Interviewer: A tryptophan in a surface loop, between a leucine and a lysine, marks this site on a DUF427 domain-containing protein from an unclassified Rhodococcus. The binder is an antibody Fv, numbered sequentially along each chain.

The target is: MARDVRLREAGNVVSSMSAWVGEHRIAQSDDIVMVEGNAYFPVGAVHDGVLTSTASKSLCLWKGMASYFDVTVEGSALKNAAFEYRHPSPLARRIKGRVAFWNGVSVRKD

The starting design is: VH: EVKLVESGGGLGQPGGSLRLSCATSGFTFDEYNMNWARQPPGKALEWLGFILSEDDGETTEYSASVKGRFTISRDNSQGILYLQMNTLRAEDSATYYCARKGQFKFDYWGQGTSVTVSS VL: DVLMTQTPLSLPVSLGDQASISCRFSQSSLESAGINNLEWYLQKSGQSPKLLIYKVSNRASGVPDRFSGSGSGTDFTLKISRVEAEDLGVYYCFQTQLFSVTFGGGTKLEIK

Predicted complex (target, then binder):
Amino acid sequence: MARDVRLREAGNVVSSMSAWVGEHRIAQSDDIVMVEGNAYFPVGAVHDGVLTSTASKSLCLWKGMASYFDVTVEGSALKNAAFEYRHPSPLARRIKGRVAFWNGVSVRKD
Amino acid sequence: EVKLVESGGGLGQPGGSLRLSCATSGFTFDEYNMNWARQPPGKALEWLGFILSEDDGETTEYSASVKGRFTISRDNSQGILYLQMNTLRAEDSATYYCARKGQFKFDYWGQGTSVTVSS
Amino acid sequence: DVLMTQTPLSLPVSLGDQASISCRFSQSSLESAGINNLEWYLQKSGQSPKLLIYKVSNRASGVPDRFSGSGSGTDFTLKISRVEAEDLGVYYCFQTQLFSVTFGGGTKLEIK
């Protein structure tokens, strides 16, 4: 009897995930990359009007320079609650074009 | 519950070798970057290096103090992190810690294992 | 490499005092890069380090609100608004942004 191939694939098998601010869903995707315990959503999966770029940056030893966004839901903003690596180092190319959340945004499996 | 437990410490001789282990449980080990740090008696903590997750190619980087002498590796099927310590020196005497890296912080640390290298 | 200076090396206090610990980096290039992965740890005798503050000013889970972190550029501060006996030990700052990851030299918080 053939076993379920999904259980045997290399890398992460990730079901659909969603990002929430309180009861408001701000992103959903089944195309998730997991790095350091963070779910990286395709930027196109984030609802329109949620992200506003800020001037904040951070450096990571192996990922490179992160750029930050405020997350806005119903007129309230969570400061710098999302981030991306626009030009990740070669070690982290898997997360290019993706956004991760922290600082008051809840990320959960569906 | 996330647990990290170091072992394999003890007495080493200059020029010799020791291998430390960090047994992990309570999380999906192969998804996390892992780190080693140490603390010589009466001195500050010192970061030694990391190994990236399986999906990120398990690439390693080391501090200048141990590069070329120490090797970090991982057994993802057993959830064990290793530190191979070669060409031991007296200044390698320390308590050695493993730590799991989250995005912004080392979110879990082991209790440490002691290494003494006789002079 | 980045030189990190932690002051004071020893900070004698009475219980209930406010305490302030400084961590400074020697290179202005870190200032332009915007250090924000600065952490503060407390290590009590015979124990592993315990995270207090990460990303400059965020308290780790379970850390009392009498602990606060602040700073920017190359100059960072940990404050304890009212020292309690459980707060005694050695405090370390730590940064993880560049390959040359370093801990500060430590500040021993002790009863005078």

How does it sit?

Designer: The heavy chain meets that tryptophan, target Trp62, along with Glu36, Arg94 and Trp102, while the light chain follows target Lys57 to Leu59. The structures are computer models, and all binding effects are predictions drawn from them rather than measurements.

Interviewer: What about light-chain Ser29Pro with Ala33Tyr?

Designer: Neither original residue, both in CDR-L1, has a steady target contact. The predicted effect is positive, and this becomes the running best. Tyr33 lies against target Lys57 and shares a backbone hydrogen bond with it. Heavy-chain Lys101 gains a salt bridge to target Glu36, though heavy-chain Gln103 loses three hydrogen bonds. Pro29 might stiffen the loop, but the credit cannot be divided.

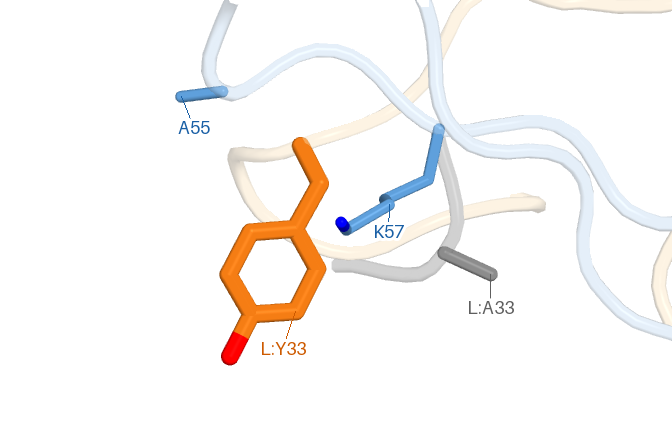
Light-chain Ala33Tyr by target Ala55 and Lys57, with the old binder overlaid on the new pose, the old side chain gray, the new orange and the target blue. These views use one predicted model apiece and draw its polar contacts as dashes; the description keeps to bonds found in a majority of the models.

Interviewer: And heavy-chain Lys105Gly?

Designer: This CDR-H3 lysine makes no lasting contact. Removing its side chain is expected to help, so the mutation stays. Glycine touches nothing either, and some CDR-H1 packing disappears, so the contacts do not explain the gain.

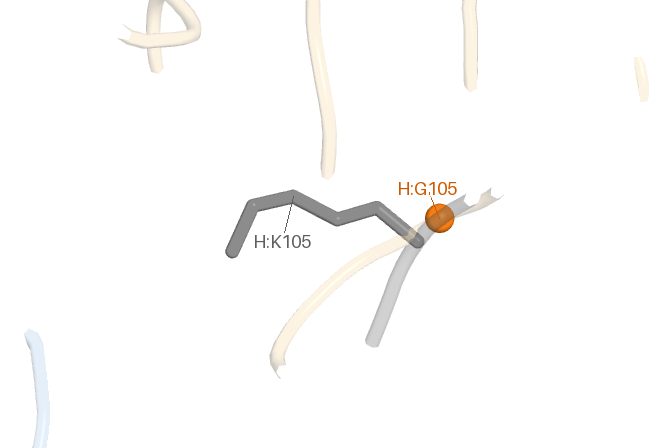
Heavy-chain Lys105Gly, with no target residue near enough to draw.

Interviewer: What does heavy-chain Gly102Thr do?

Designer: The CDR-H3 glycine only grazes target Glu36. Threonine is predicted to be harmful and is dropped. It gets no firmer hold, and although the CDR-H1 packing returns, heavy-chain Gln103 leaves target Asn38 and light-chain Tyr33 loses its backbone bond. A branched side chain may restrict this loop.

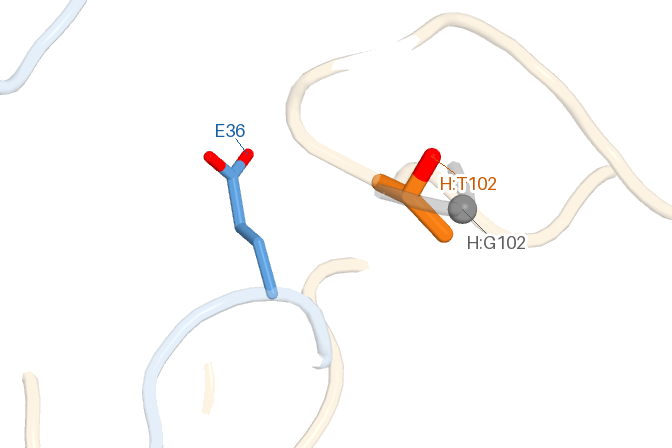
Heavy-chain Gly102Thr beside target Glu36.

Interviewer: How about heavy-chain Glu31Asn with light-chain Asn36Leu?

Designer: Neither holds the target steadily in the running best. The pair is expected to help and is carried forward. Asn31 brushes target Arg8, Glu9 and Ala10, while Leu36 has no steady partner. Light-chain Tyr33 and Gln97 now reach target Ser58, and Gln97 bonds to the target Leu59 backbone, so the benefit may be indirect.

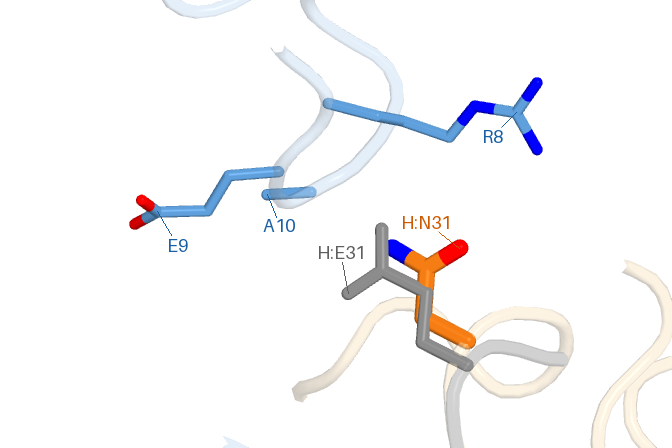
Heavy-chain Glu31Asn near target Arg8, Glu9 and Ala10.

Interviewer: And heavy-chain Gly102Thr on this background?

Designer: The glycine still just skims target Glu36. Again the predicted effect is negative. Threonine adds no grip, and despite gains elsewhere, its neighbors Lys101 and Gln103 lose packing against target Glu36 and Gly37, consistent with a disturbed loop.

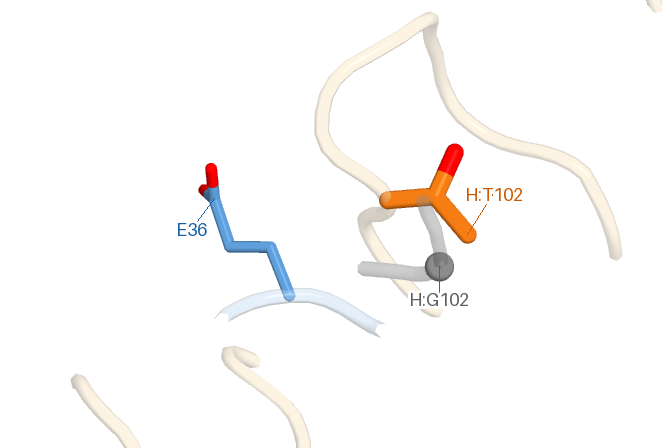
Heavy-chain Gly102Thr next to target Glu36.

Interviewer: Suppose heavy-chain Gly102Thr comes with light-chain Gly34Asp?

Designer: The first glycine lightly touches target Glu36, the second Ser56 and Lys57. This variant is expected to hurt. Asp34 hydrogen-bonds to target Ser56 and the Lys57 backbone, but the same CDR-H3 packing is lost. Threonine, unfavorable alone, could account for the result.

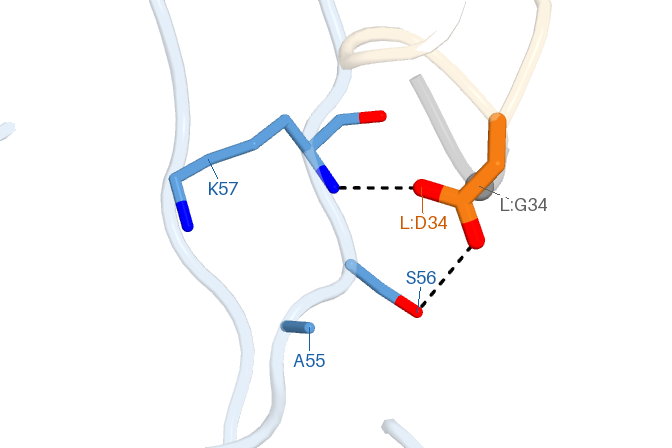
Light-chain Gly34Asp with target Ala55, Ser56 and Lys57.

Interviewer: What happens with light-chain Lys55Trp?

Designer: This CDR-L2 lysine rests against target Trp102. The swap is predicted to be very harmful. No reliable pose emerges, so there are no new contacts to read. Perhaps a rigid double ring cannot fit where a slender, flexible chain does.

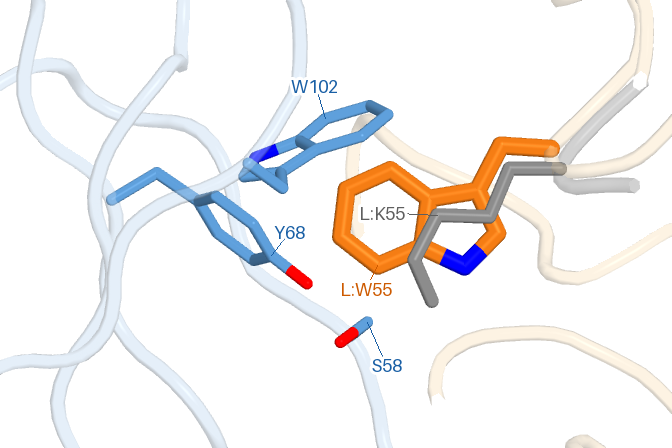
Light-chain Lys55Trp with target Ser58, Tyr68 and Trp102.

Interviewer: Take heavy-chain Glu58Asp with light-chain Gly34Asp.

Designer: Glu58, in CDR-H2, has no steady partner, and Gly34 skims target Ser56 and Lys57. Together they have a negative predicted effect. Asp58 stays out of contact, Asp34 bonds to both those target residues, and heavy-chain Asp55 gains a salt bridge to target Arg94. Light-chain Gln97, however, loses target Ser58 and its bond to the Leu59 backbone, which may outweigh those gains.

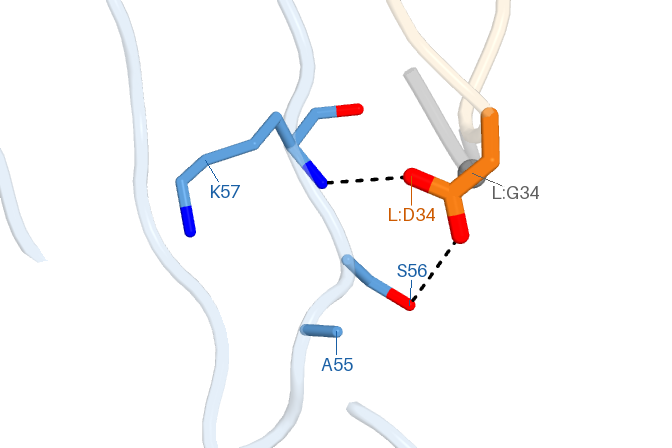
Light-chain Gly34Asp near target Ala55, Ser56 and Lys57.

Interviewer: And heavy-chain Asn33Ser with light-chain Val101Ala?

Designer: Asn33, in CDR-H1, hydrogen-bonds to target Glu36, and Val101, in CDR-L3, grazes Leu61. The pair is predicted to be harmless but no improvement, so it is not kept. Ser33 bonds to target Glu36 and Trp62, while Ala101 still skims Leu61. The pose shifts, and gains and losses seem to cancel.

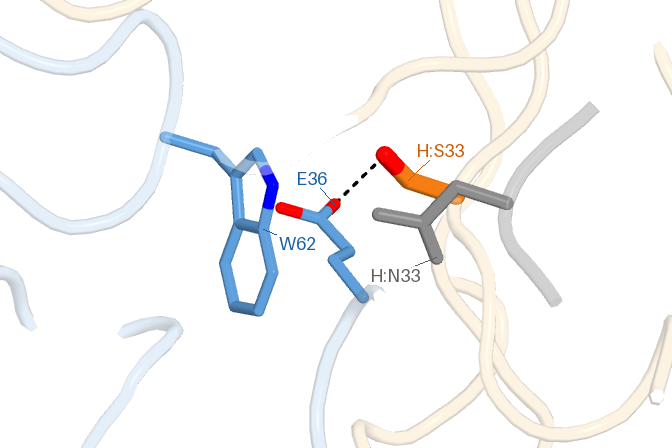
Heavy-chain Asn33Ser with target Glu36 and Trp62.

Interviewer: What about light-chain Gly34Leu?

Designer: The glycine sits at the edge of target Ser56 and Lys57. Leucine is expected to hurt badly. It lies against Lys57, but light-chain Tyr33 and Ile35 lose target Ser58, and Tyr33 also loses Leu59. A bulky nonpolar group probably unsettles CDR-L1 along this polar stretch.

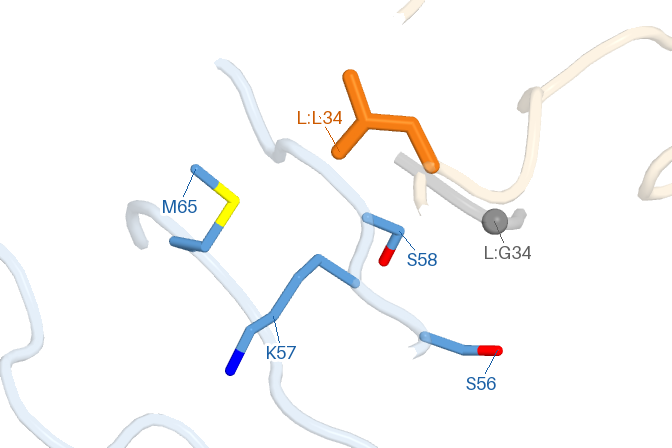
Light-chain Gly34Leu with target Ser56, Lys57, Ser58 and Met65.

Interviewer: How does heavy-chain Asp55Ser fare?

Designer: This CDR-H2 aspartate has only glancing contact with target Val5, Arg8 and Arg94. The predicted effect is neutral, and the running best stands. Serine finds a hydrogen bond to target Asn12, and the charge appears dispensable here.

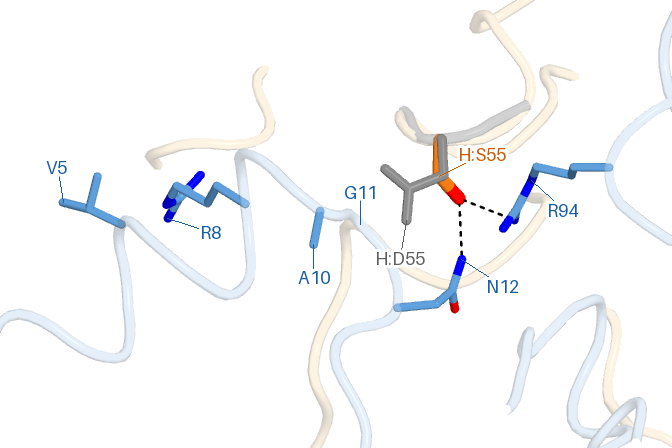
Heavy-chain Asp55Ser near target Val5, Arg8, Asn12 and Arg94.

Interviewer: And light-chain Thr96Ser?

Designer: The CDR-L3 threonine brushes target Leu59 and Leu61. Serine is expected neither to help nor to hurt, so threonine stays. The same faint contacts remain, suggesting the methyl group does little.

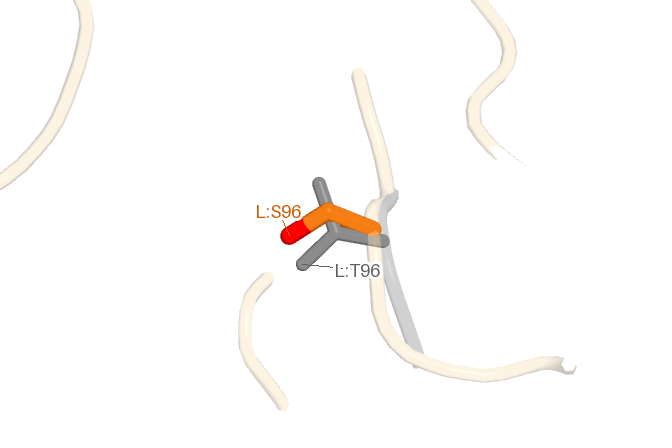
Light-chain Thr96Ser, with no target residue close enough to show.

Interviewer: Consider heavy-chain Phe104Leu with light-chain Asn37Met.

Designer: Phe104 lies against target Trp102, and Asn37 hydrogen-bonds to the target Leu59 backbone. The predicted effect is strongly negative. Leu104 has no steady contact, Met37 merely leans on target Ser58, and light-chain Gln97 also loses its Leu59 bond. Losing the aromatic pairing, the amide's bond or both could be responsible.

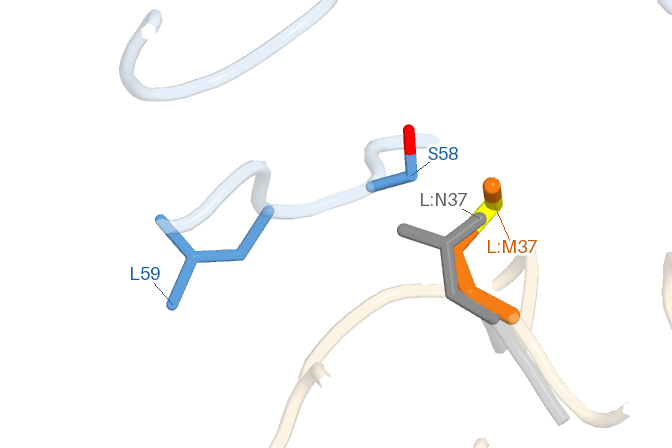
Light-chain Asn37Met beside target Ser58 and Leu59.

Interviewer: What of heavy-chain Leu52Phe with Thr59Ser?

Designer: In CDR-H2, Leu52 covers target Trp62 and Thr59 meets Leu91. This variant is predicted to be very harmful. The pose shifts, Phe52 moves to target Gly64 and His87, Ser59 loses contact, and heavy-chain Asp56 leaves Trp62. Enlarging one side chain while trimming the other likely spoils the fit to this hydrophobic patch.

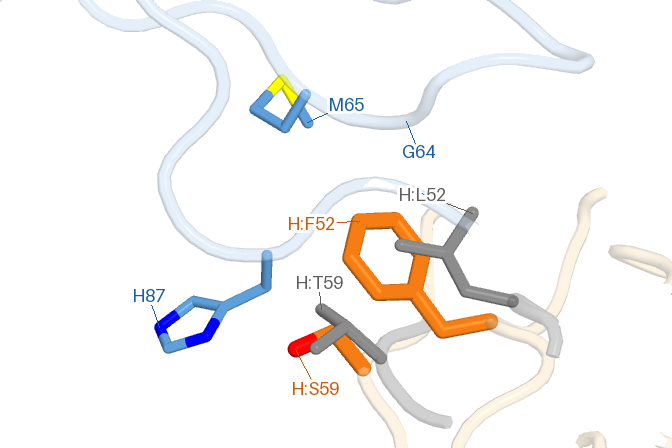
Heavy-chain Leu52Phe and Thr59Ser with target Gly64, Met65 and His87, the old binder overlaid on the new pose.

Interviewer: And light-chain Gly34Asn with Ile35Val?

Designer: Gly34 skims target Ser56 and Lys57. Ile35 contacts target Ser56, Ser58, Tyr68 and Asn80, and shares a backbone bond with Lys57. The predicted effect is negligible, and neither is kept. Asn34 bonds to target Ser56 and the Ala55 and Lys57 backbone, while Val35 only grazes Lys57. One position seems to pick up what the other gives away.

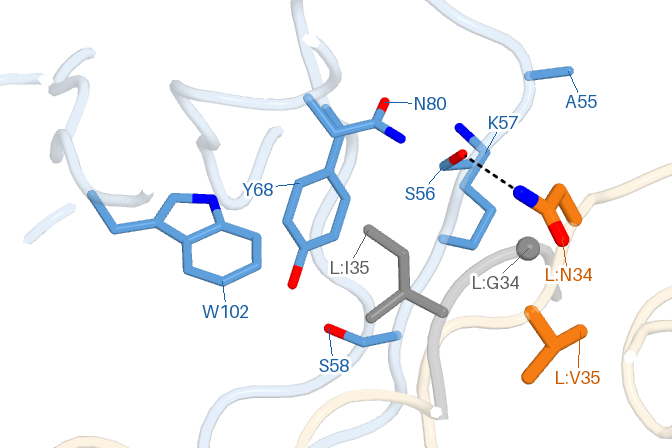
Light-chain Gly34Asn and Ile35Val with target Ala55 to Ser58, Tyr68 and Asn80.

Interviewer: How about light-chain Thr96Tyr with Gln97Glu?

Designer: Thr96 brushes target Leu59 and Leu61, while Gln97 touches Ser58 and Leu59 and bonds to the Leu59 backbone. These mutations are expected to hurt severely. Tyr96 hardly reaches Leu61, and Glu97 keeps its Leu59 contacts but loses Ser58, as does light-chain Tyr33. Bulk or charge beside the leucines may be costly, though these modest contact changes do not explain so large a drop.

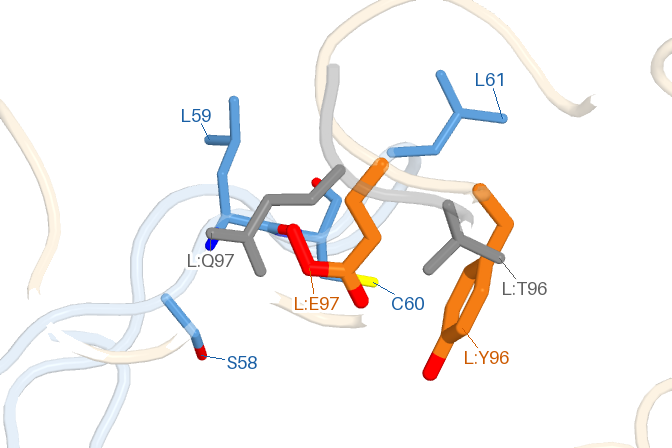
Light-chain Thr96Tyr and Gln97Glu by target Ser58 to Leu61.

Interviewer: And light-chain Gly34Asp with Val101Ala?

Designer: Gly34 lightly touches target Ser56 and Lys57, and Val101 grazes Leu61. The combination is predicted to be helpful and becomes the running best. The pose shifts, and Asp34 rests on target Ser56 and forms backbone bonds with Ala55 and Lys57. Ala101 still skims target Leu61, which heavy-chain Trp47 now reaches, and light-chain Leu30 gains target Lys57 and Leu59. Neither mutation is part of a gain with other partners, so they may work together.

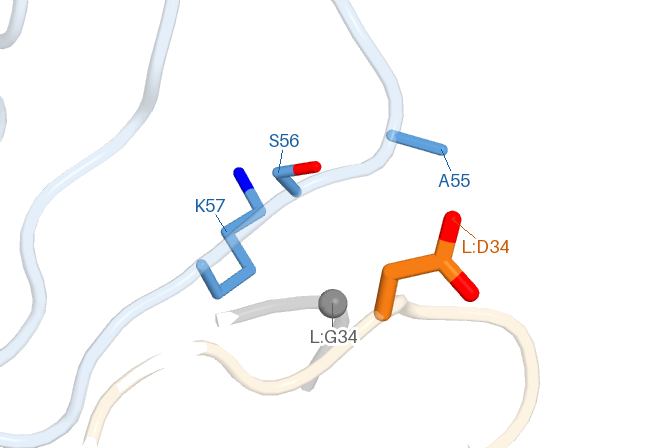
Light-chain Gly34Asp alongside target Ala55, Ser56 and Lys57.

Interviewer: Which design is best overall?

Designer: That one, which is predicted to be far better than the start and has a confidently modelled interface. It carries heavy-chain Glu31Asn and Lys105Gly, and light-chain Ser29Pro, Ala33Tyr, Gly34Asp, Asn36Leu and Val101Ala.

Its sequence is: VH: EVKLVESGGGLGQPGGSLRLSCATSGFTFDNYNMNWARQPPGKALEWLGFILSEDDGETTEYSASVKGRFTISRDNSQGILYLQMNTLRAEDSATYYCARKGQFGFDYWGQGTSVTVSS VL: DVLMTQTPLSLPVSLGDQASISCRFSQSPLESYDILNLEWYLQKSGQSPKLLIYKVSNRASGVPDRFSGSGSGTDFTLKISRVEAEDLGVYYCFQTQLFSATFGGGTKLEIK

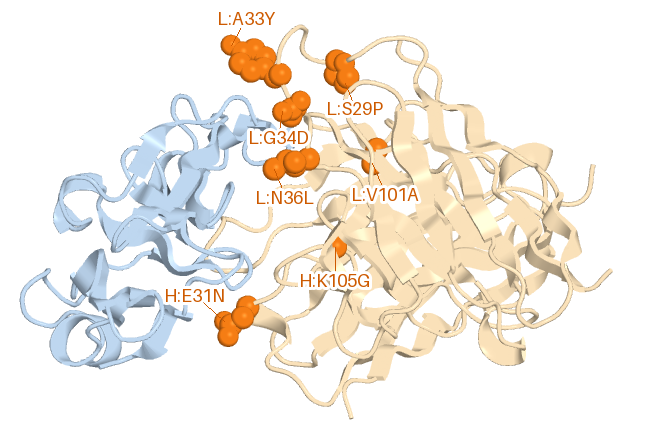
The final complex, with the target pale blue, the binder pale orange and side chains that differ from the start as orange spheres.

Interviewer: So what does this target want from a binder?

Designer: The predictions favor hydrogen bonds along the backbone of target Ala55 to Leu61, supplied by light-chain Asp34, Leu36, Asn37, Thr96 and Phe99, with Tyr33 lying alongside. They favor nonpolar cover for target Leu61, Trp62 and Leu91 from heavy-chain Trp47, Phe50, Leu52 and Thr59. Target Trp102 suits an aromatic ring at heavy-chain 104 and a slender lysine at light-chain 55. Heavy-chain Lys101 and Asp56 provide opposite charges for target Glu36 and Arg94.

They disfavor threonine for heavy-chain Gly102, leucine at light-chain 34 and tryptophan at light-chain 55. They also disfavor the paired changes at heavy-chain 52 and 59, at light-chain 96 and 97, and at heavy-chain 104 with light-chain 37, though blame within each pair is unresolved. Above all, they favor side chains that add contact without dislodging their neighbors.